# Shaping a minibinder against DNA polymerase III PolC-type

The binder covers a mixed surface on DNA polymerase III PolC-type from Propionibacteriaceae: an arginine-bearing loop, a helical patch with exposed nonpolar side chains, and a cluster of acidic residues beside a phenylalanine. It is a 63-residue minibinder with three helices. Nothing here has been measured; every structure and every effect on binding is a computed prediction.

Target sequence: MTTFTAIDFETANRERASACSIAAVTMDEEGRVIEEKAHLLHPPAGKDSFHPMNISIHGILPVEVADAPGWEDVVDEYLEMIGDGPVVAHNMAFDFSVWNALAATLGTPTLDGPRLCTYRTAQRLLGWQRGTMKLDQVFRHYFPGETFSHHRADADALACARILVAEIADAGVTLDWLVDAMALPARKAAVR

Starting binder: MTAAERLEAYLAAQYARGLIRNKEDAERIFVREFRRLARETRDPDELAELYEMYEMYRQRFER

Here is the predicted structure of the unmutated complex.
């Protein structure tokens, strides 16, 4: 359990399945990048309109994804990259919902392994307050004086990965401990 | 139009006027108009759709 994979989705509109970008970074507990992967995505048929609010957030225009692959064309690459390791996102509830909506829409595999959230870790383990835990805020805390191209999926996935390593160090724990204590689904998922 | 559809149209109009230039503008204008529509919407199905839209974007804004 020495690596984790941070992911970042961007969406074209309010539909959870309207993914127009995916990036992933596999990183070890020392902060070494093992692998990086990113794709622009053509969203599924019927979910491929772009709302201006989403464009204002991520800057991806419809023309940029017109000839991009669909999630169904690349998902196996991301599953191979993840392997059996934990998956991480900043506010994982969002990215997990996108993955599941894509799976429901396209018949692609669900994300079934342990999931961590850098937002939830900041909040529940490190005691940060609501309104202070956006990706760029947490990044500036741990890496003052650095910048990143916020709202690009590749830059955001890398920032999320680096933040997880910093959070683990800040809390004085290991990745294995964090997975056991905080990953979803809970390890004590017995009878329900 | 449902309340969620009205919210979408409102946001597109603000964007066209140049009033939504970044994530911070988007979040501020979205939350303000969502709150207004939530107060005046009485139909339970419309309200549920509006709250689902709110949750999707709230999760995104917290990133």
């Amino acid at each position: 359990m020495t690596t984790f994979t941070a992911i970042d989705f961007e969406t074209a509109n309010r539909e959870r399945a309207s993914a127009c970008s995916i990036a992933a970074v596999t990183m070890d507990e020392e902060g070494r990048v093992i692998e990086e992967k990113a794709h622009l995505l053509h969203p599924p048929a019927g979910k491929d309109s772009f709302h201006p609010m989403n464009i204002s957030i991520h800057g991806i225009l419809p023309v940029e994804v017109a000839d991009a692959p669909g999630w169904e064309d690349v998902v196996d690459e991301y599953l191979e990259m993840i392997g059996d390791g934990p998956v991480v996102a900043h506010n994982m509830a969002f990215d997990f919902s996108v993955w599941n909506a894509l799976a429901a829409t396209l018949g692609t595999p669900t994300l079934d392994g342990p999931r961590l959230c850098t937002y939830r870790t900041a909040q529940r383990l490190l005691g940060w307050q609501r309104g202070t835990m956006k990706l760029d805020q947490v990044f500036r805390h741990y890496f003052p004086g650095e910048t990143f191209s916020h709202h690009r999926a590749d830059a955001d996935a890398l920032a999320c990965a680096r933040i997880l390593v910093a959070e683990i160090a800040d809390a004085g724990v290991t990745l294995d401990w964090l997975v056991d204590a905080m990953a979803l689904p809970a390890r004590k998922a017995a009878v329900r | 139009m449902t309340a969620a559809e009205r919210l979408e149209a409102y946001l597109a109009a603000q964007y066209a006027r140049g009033l939504i230039r970044n994530k911070e503008d988007a979040e501020r204008i979205f939350v303000r108009e969502f709150r207004r529509l939530a107060r005046e919407t009485r139909d339970p199905d419309e309200l549920a759709e509006l709250y689902e839209m709110y949750e999707m974007y709230r999760q995104r804004f917290e990133r």

Each variant makes one or more swaps in the incumbent, the best binder so far. Both chains have a Met53, so watch which is meant.

## 1. M53Q

If you make M53Q in this binder, predicted binding goes down sharply. The binder's Met53 lies against target Arg14, whereas the glutamine variant cannot be placed reliably on the target. Arginine has a hydrocarbon stem, which may prefer a nonpolar neighbour. The starting design remains the incumbent.

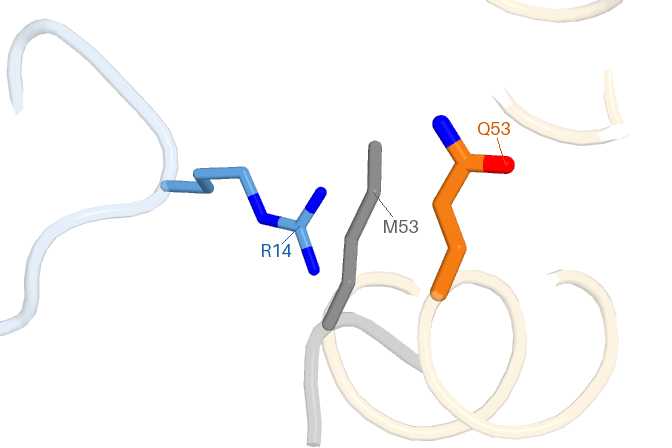
M53Q beside target Arg14, with the old side chain gray, the new one orange and the target's residues blue. Each close-up shows one of several predicted models, with close polar atoms joined by dashes; the discussion ignores those that don't recur across predictions.

## 2. E62D

The E62D variant's affinity is estimated to be close to the incumbent's. The shorter aspartate still touches target Tyr119 but loses glutamate's hydrogen bond to it, suggesting that this bond contributes little. The swap is not kept.

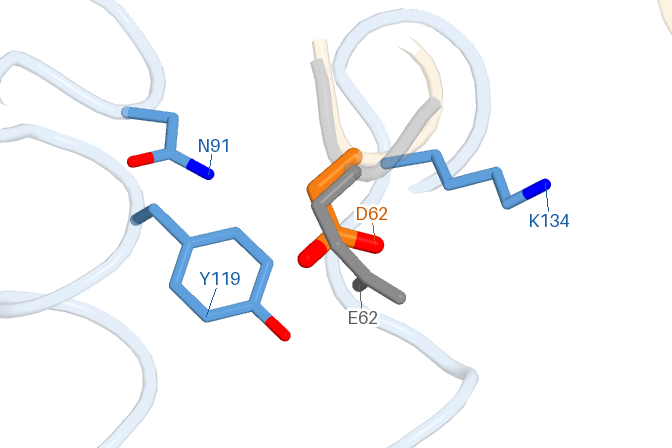
E62D with target Asn91, Tyr119 and Lys134.

## 3. E49Q

Swapped into the incumbent, E49Q severely impairs modelled binding. Binder Glu49 forms a salt bridge with target Arg14, and with glutamine no dependable complex emerges. The two side chains are similar in size, so charge is probably what matters. We keep Glu49.

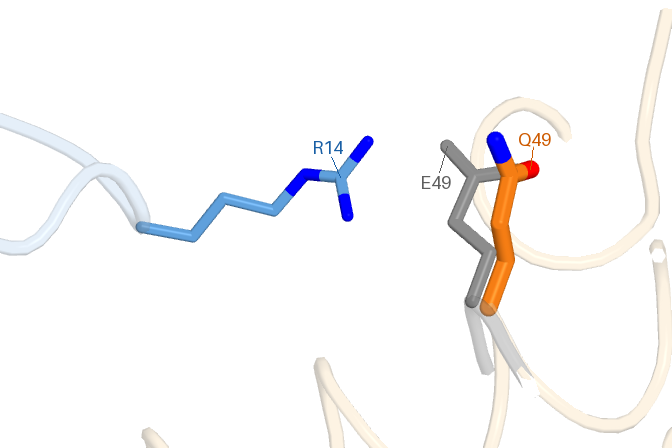
E49Q next to target Arg14.

## 4. Y15K and E49R

With Y15K and E49R together, we'd expect binding far weaker than the incumbent's. Binder Tyr15 rests on target Pro52 and Ser56, while binder Glu49 pairs with target Arg14; the variant's placement is too uncertain to give contacts. Repulsion between arginines is plausible, but losing the ring may also hurt. Both swaps are dropped.

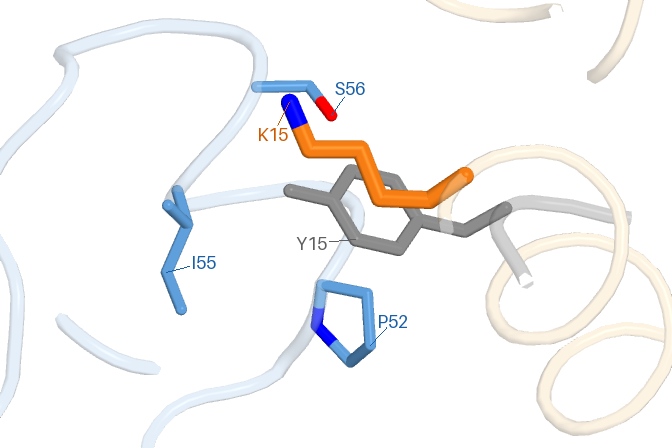
Y15K with target Pro52, Ile55 and Ser56.

## 5. Y57H

Should Y57H be adopted, the target is predicted to be held much more weakly. Binder Tyr57 nestles among target Arg14, Met53 and Asn54, hydrogen-bonding to Asn54 and the Arg14 backbone. Histidine yields no trustworthy arrangement, perhaps because its smaller ring cannot span these partners. Tyrosine stays.

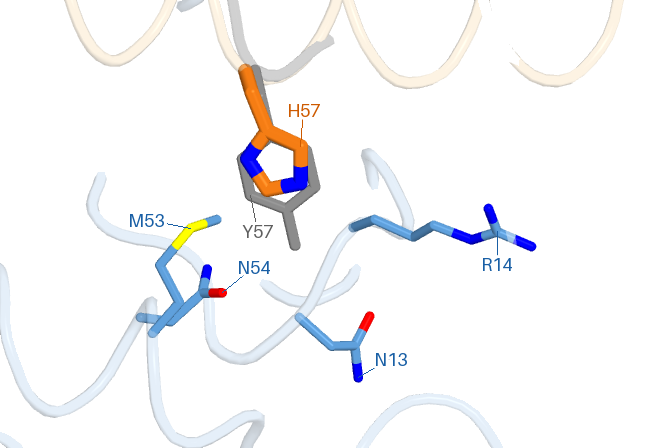
Y57H among target Asn13, Arg14, Met53 and Asn54.

## 6. R60S

If you make R60S, computed binding goes up substantially. Binder Arg60 has a salt bridge to target Glu10, a hydrogen bond to target His151, and contact with target Ile57 and Phe94. Serine merely grazes Phe94.

Elsewhere, binder Met56 reaches target Phe94, and binder Tyr15 meets target Met53 and hydrogen-bonds to target Ser56, though binder Glu8 and Ala26 lose some packing. Holding a charged group against nonpolar residues may cost more than arginine's bonds repay. This variant becomes the incumbent.

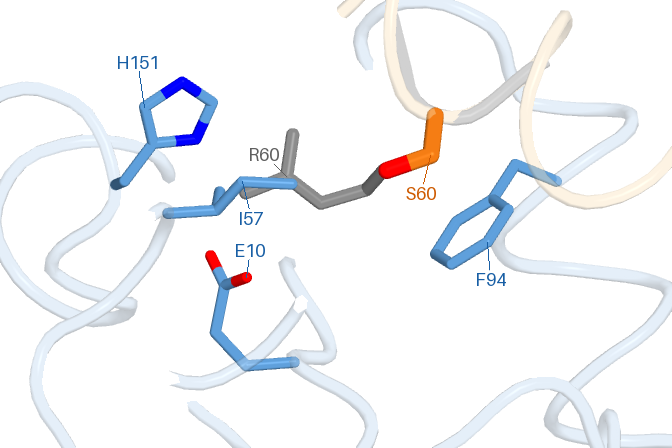
R60S with target Glu10, Ile57, Phe94 and His151.

## 7. E8M, M53L and R63K

With E8M, M53L and R63K, affinity is estimated to be near the incumbent's. Binder Met8 trades a salt bridge with target Arg14 for packing against target Arg14 and Met53, and binder Leu53 preserves the Arg14 contact. Binder Lys63 keeps salt bridges to target Asp8 and Asp95 but loses one to Glu10. The swaps may be individually neutral or may cancel; none is carried forward.

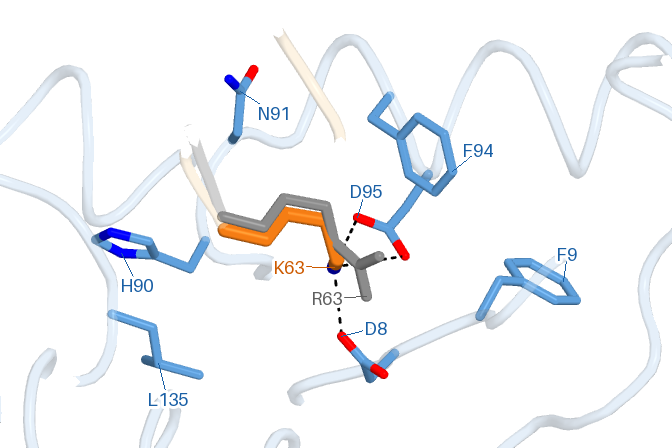
R63K with target residues including Asp8, Phe94 and Asp95.

## 8. E5D and S60M

Introduced into the incumbent, E5D and S60M boost predicted binding. Binder Glu5 only brushes target Arg14, whereas Asp5 forms a salt bridge with it, and the backbone of binder Ala4 adds a hydrogen bond. Binder Met60 settles against target Phe94, supplying bulk without charge. Either swap could be responsible, and both enter the new incumbent.

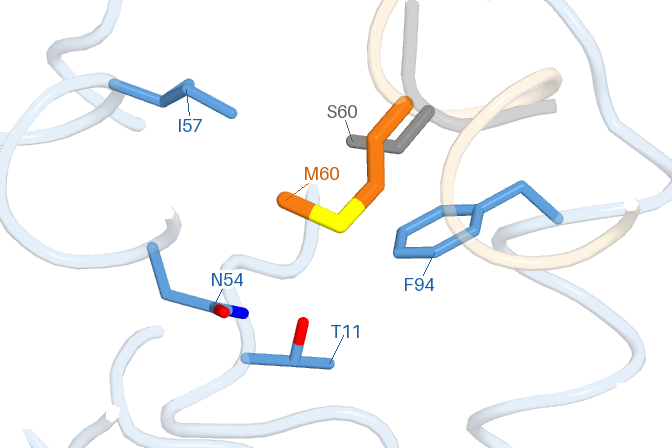
S60M with target Thr11, Asn54, Ile57 and Phe94.

## 9. I20M

For the I20M variant, we'd expect weaker binding than the incumbent's. Ile20, in a binder loop, has no lasting contact with the target, while methionine reaches target Met53 and Ser56. However, binder Tyr15 loses its contact with that Met53 and its hydrogen bond to Ser56, and binder Glu52 loses a salt bridge to target Arg16. The new contacts may displace better ones, so Ile20 stays.

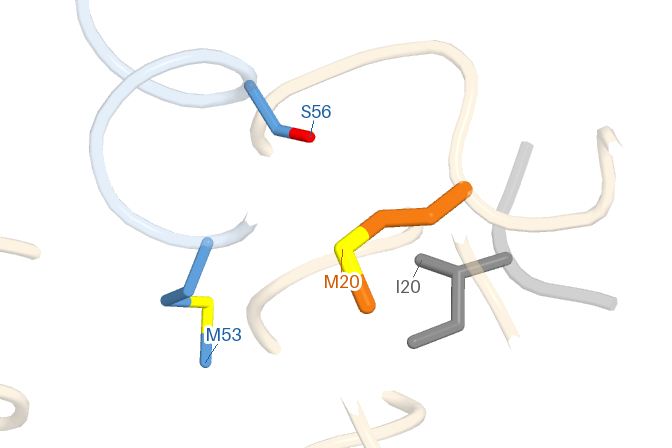
I20M beside target Met53 and Ser56.

## 10. L47K and M53L

Should L47K and M53L be adopted, the target is expected to be held more weakly. Binder position 47, in the third helix, makes no consistent target contact before or after, and position 53 still touches target Arg14. Contacts shift elsewhere, including loss of binder Ala4's hydrogen bond to Arg14, but they do not clearly explain the decline. Neither swap is retained.

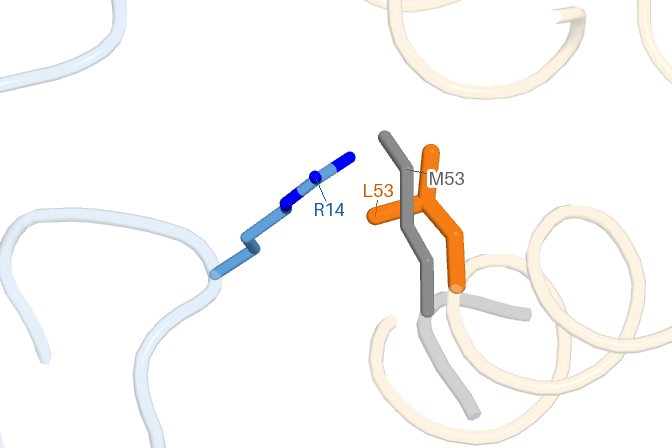
M53L alongside target Arg14.

## 11. R63K

If you make R63K alone, predicted binding stays about level. At the binder's tail, lysine retains the salt bridges to target Asp8 and Asp95 and the contact with Phe94. A hydrogen bond to the target's Phe9 backbone gives way to bonds with its His90, Leu135 and His150. Either positive residue seems to suit this acidic site, and the incumbent keeps arginine.

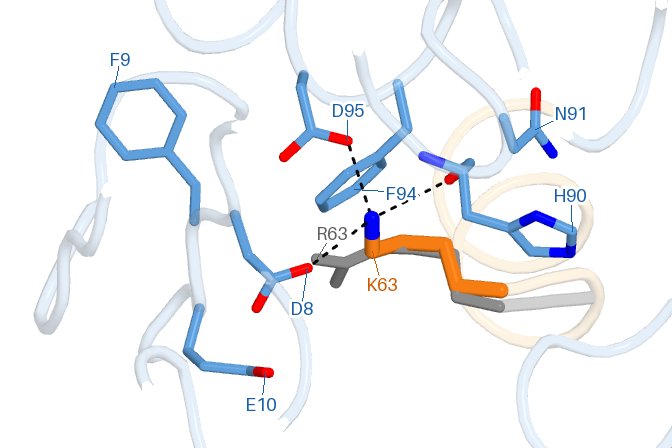
R63K near target Asp8, Phe9, His90 and Asp95.

## 12. M56L and E62D

With M56L and E62D, affinity is estimated to be lower than the incumbent's. Binder Leu56 still meets target Arg14, Arg16 and Phe94 but loses methionine's contact with target Thr11. Binder Asp62 gives up the hydrogen bond to target Tyr119 and only skims the surface. Since E62D was neutral in an earlier background, suspicion falls on M56L. Both are set aside.

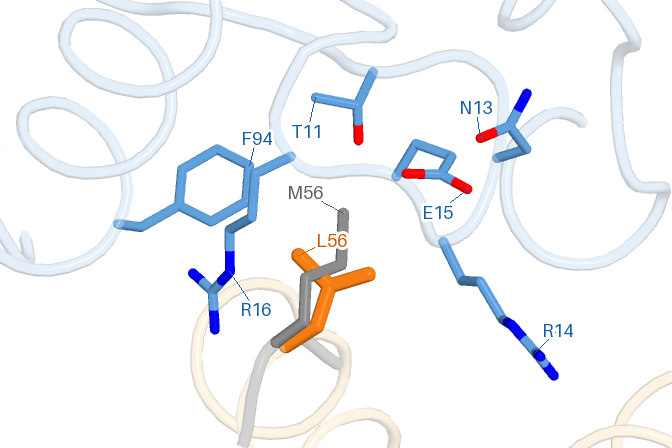
M56L near target Thr11, Arg14, Arg16 and Phe94.

## 13. M56L and R63K

Swapped into the incumbent, M56L and R63K impair computed binding. Binder Lys63 maintains its salt bridges, while binder Leu56 again misses target Thr11, and binder Glu52 again parts from target Arg16. R63K alone is neutral in this incumbent, which points to M56L: branched leucine probably lacks methionine's reach. The incumbent stands.

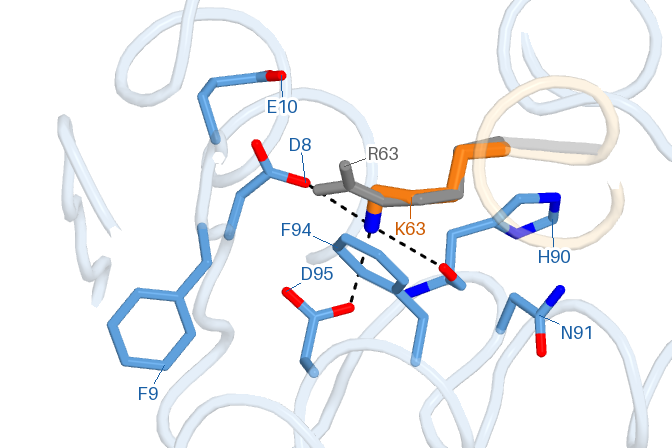
R63K amid target Asp8, His90, Phe94 and Asp95.

## 14. F30E

For the F30E variant, we'd expect binding to be weaker than the incumbent's. Position 30, on the binder's second helix, touches target Met53 either way, but a carboxylate is probably a poorer partner for methionine than an aromatic ring. Binder Tyr57 also loses its hydrogen bond to the backbone of target Arg14. We keep Phe30.

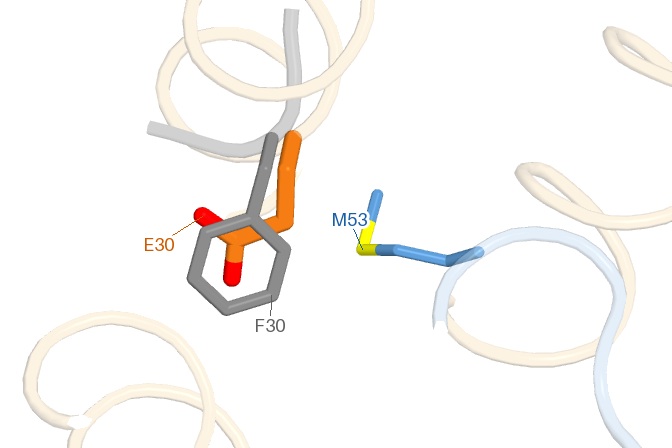
F30E against target Met53.

## 15. E8M, L11A and R63K

Should E8M, L11A and R63K be adopted, the target is predicted to be held more tightly. Binder Met8 lies along target Arg14 instead of forming a salt bridge, and stays against target His51. Binder Ala11 still touches target Met53, and binder Lys63 keeps its acidic partners.

Binder Ala26 now meets target Met53, and binder Met60 and Phe61 meet target Ile57, although binder Ala4 and Tyr15 lose hydrogen bonds. Because R63K alone is neutral, the gain probably involves the first-helix swaps, whose effects we cannot separate. All three pass into the new incumbent.

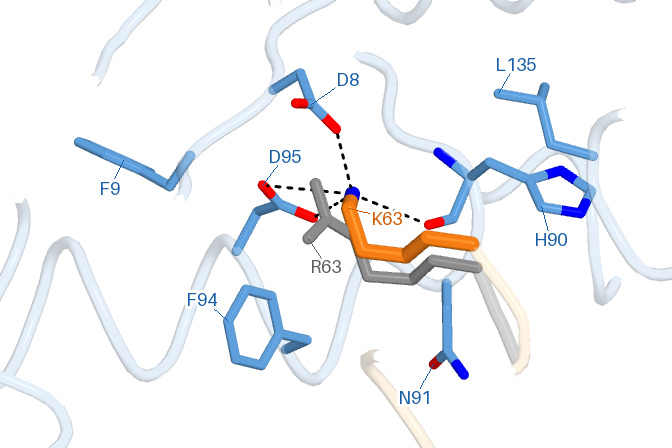
R63K with target Asp8, His90, Phe94, Asp95 and their neighbours.

## 16. D5Y

If you make D5Y, modelled binding goes down. Binder Asp5 forms a salt bridge with target Arg14, whereas tyrosine finds no stable partner on the target. The lost charge pair is the likely cause, and aspartate stays.

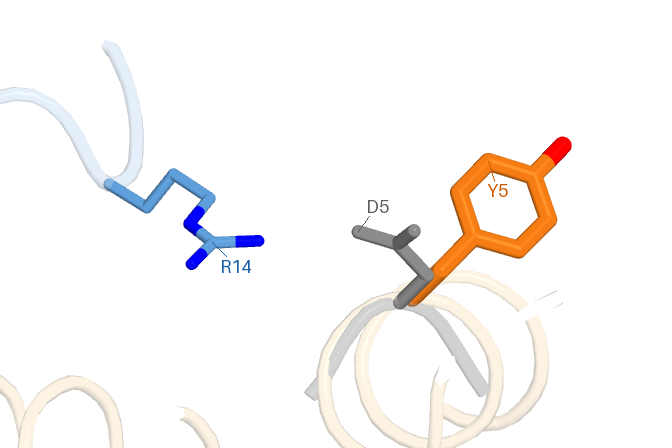
D5Y near target Arg14.

## What the target asks of a binder

The best design overall is variant 15, predicted to bind far better than the start. It differs from the starting binder by E5D, E8M, L11A, R60M and R63K.

Final binder: MTAADRLMAYAAAQYARGLIRNKEDAERIFVREFRRLARETRDPDELAELYEMYEMYRQMFEK

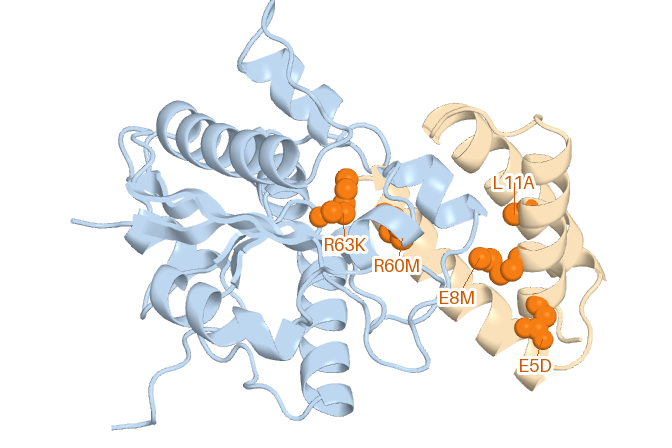
The final complex, with the target pale blue, the binder pale orange and side chains that differ from the start as orange spheres.

The predictions favor surrounding target Arg14 with acids at binder positions 5 and 49, a nonpolar side chain such as methionine at 53, and tyrosine at 57, which links that loop to the target's helical patch. Methionine appears preferable to leucine at binder position 56, where it stretches from target Thr11 to Phe94.

Over target Met53, Ile57 and Phe94, they favor uncharged, mostly nonpolar cover, including binder Phe30 and Met60. Binder Met8, Ala11 and Met60 are supported only in combination with other swaps. At the tail, either arginine or lysine at 63 serves target Asp8 and Asp95, and position 62 appears to tolerate either acid.

The predictions argue most strongly against removing the binder's negative charge at 49 and against glutamine at 53, histidine at 57 or arginine at 60. They also disfavor tyrosine at 5, glutamate at 30 and methionine at 20, even though that methionine gains contacts of its own.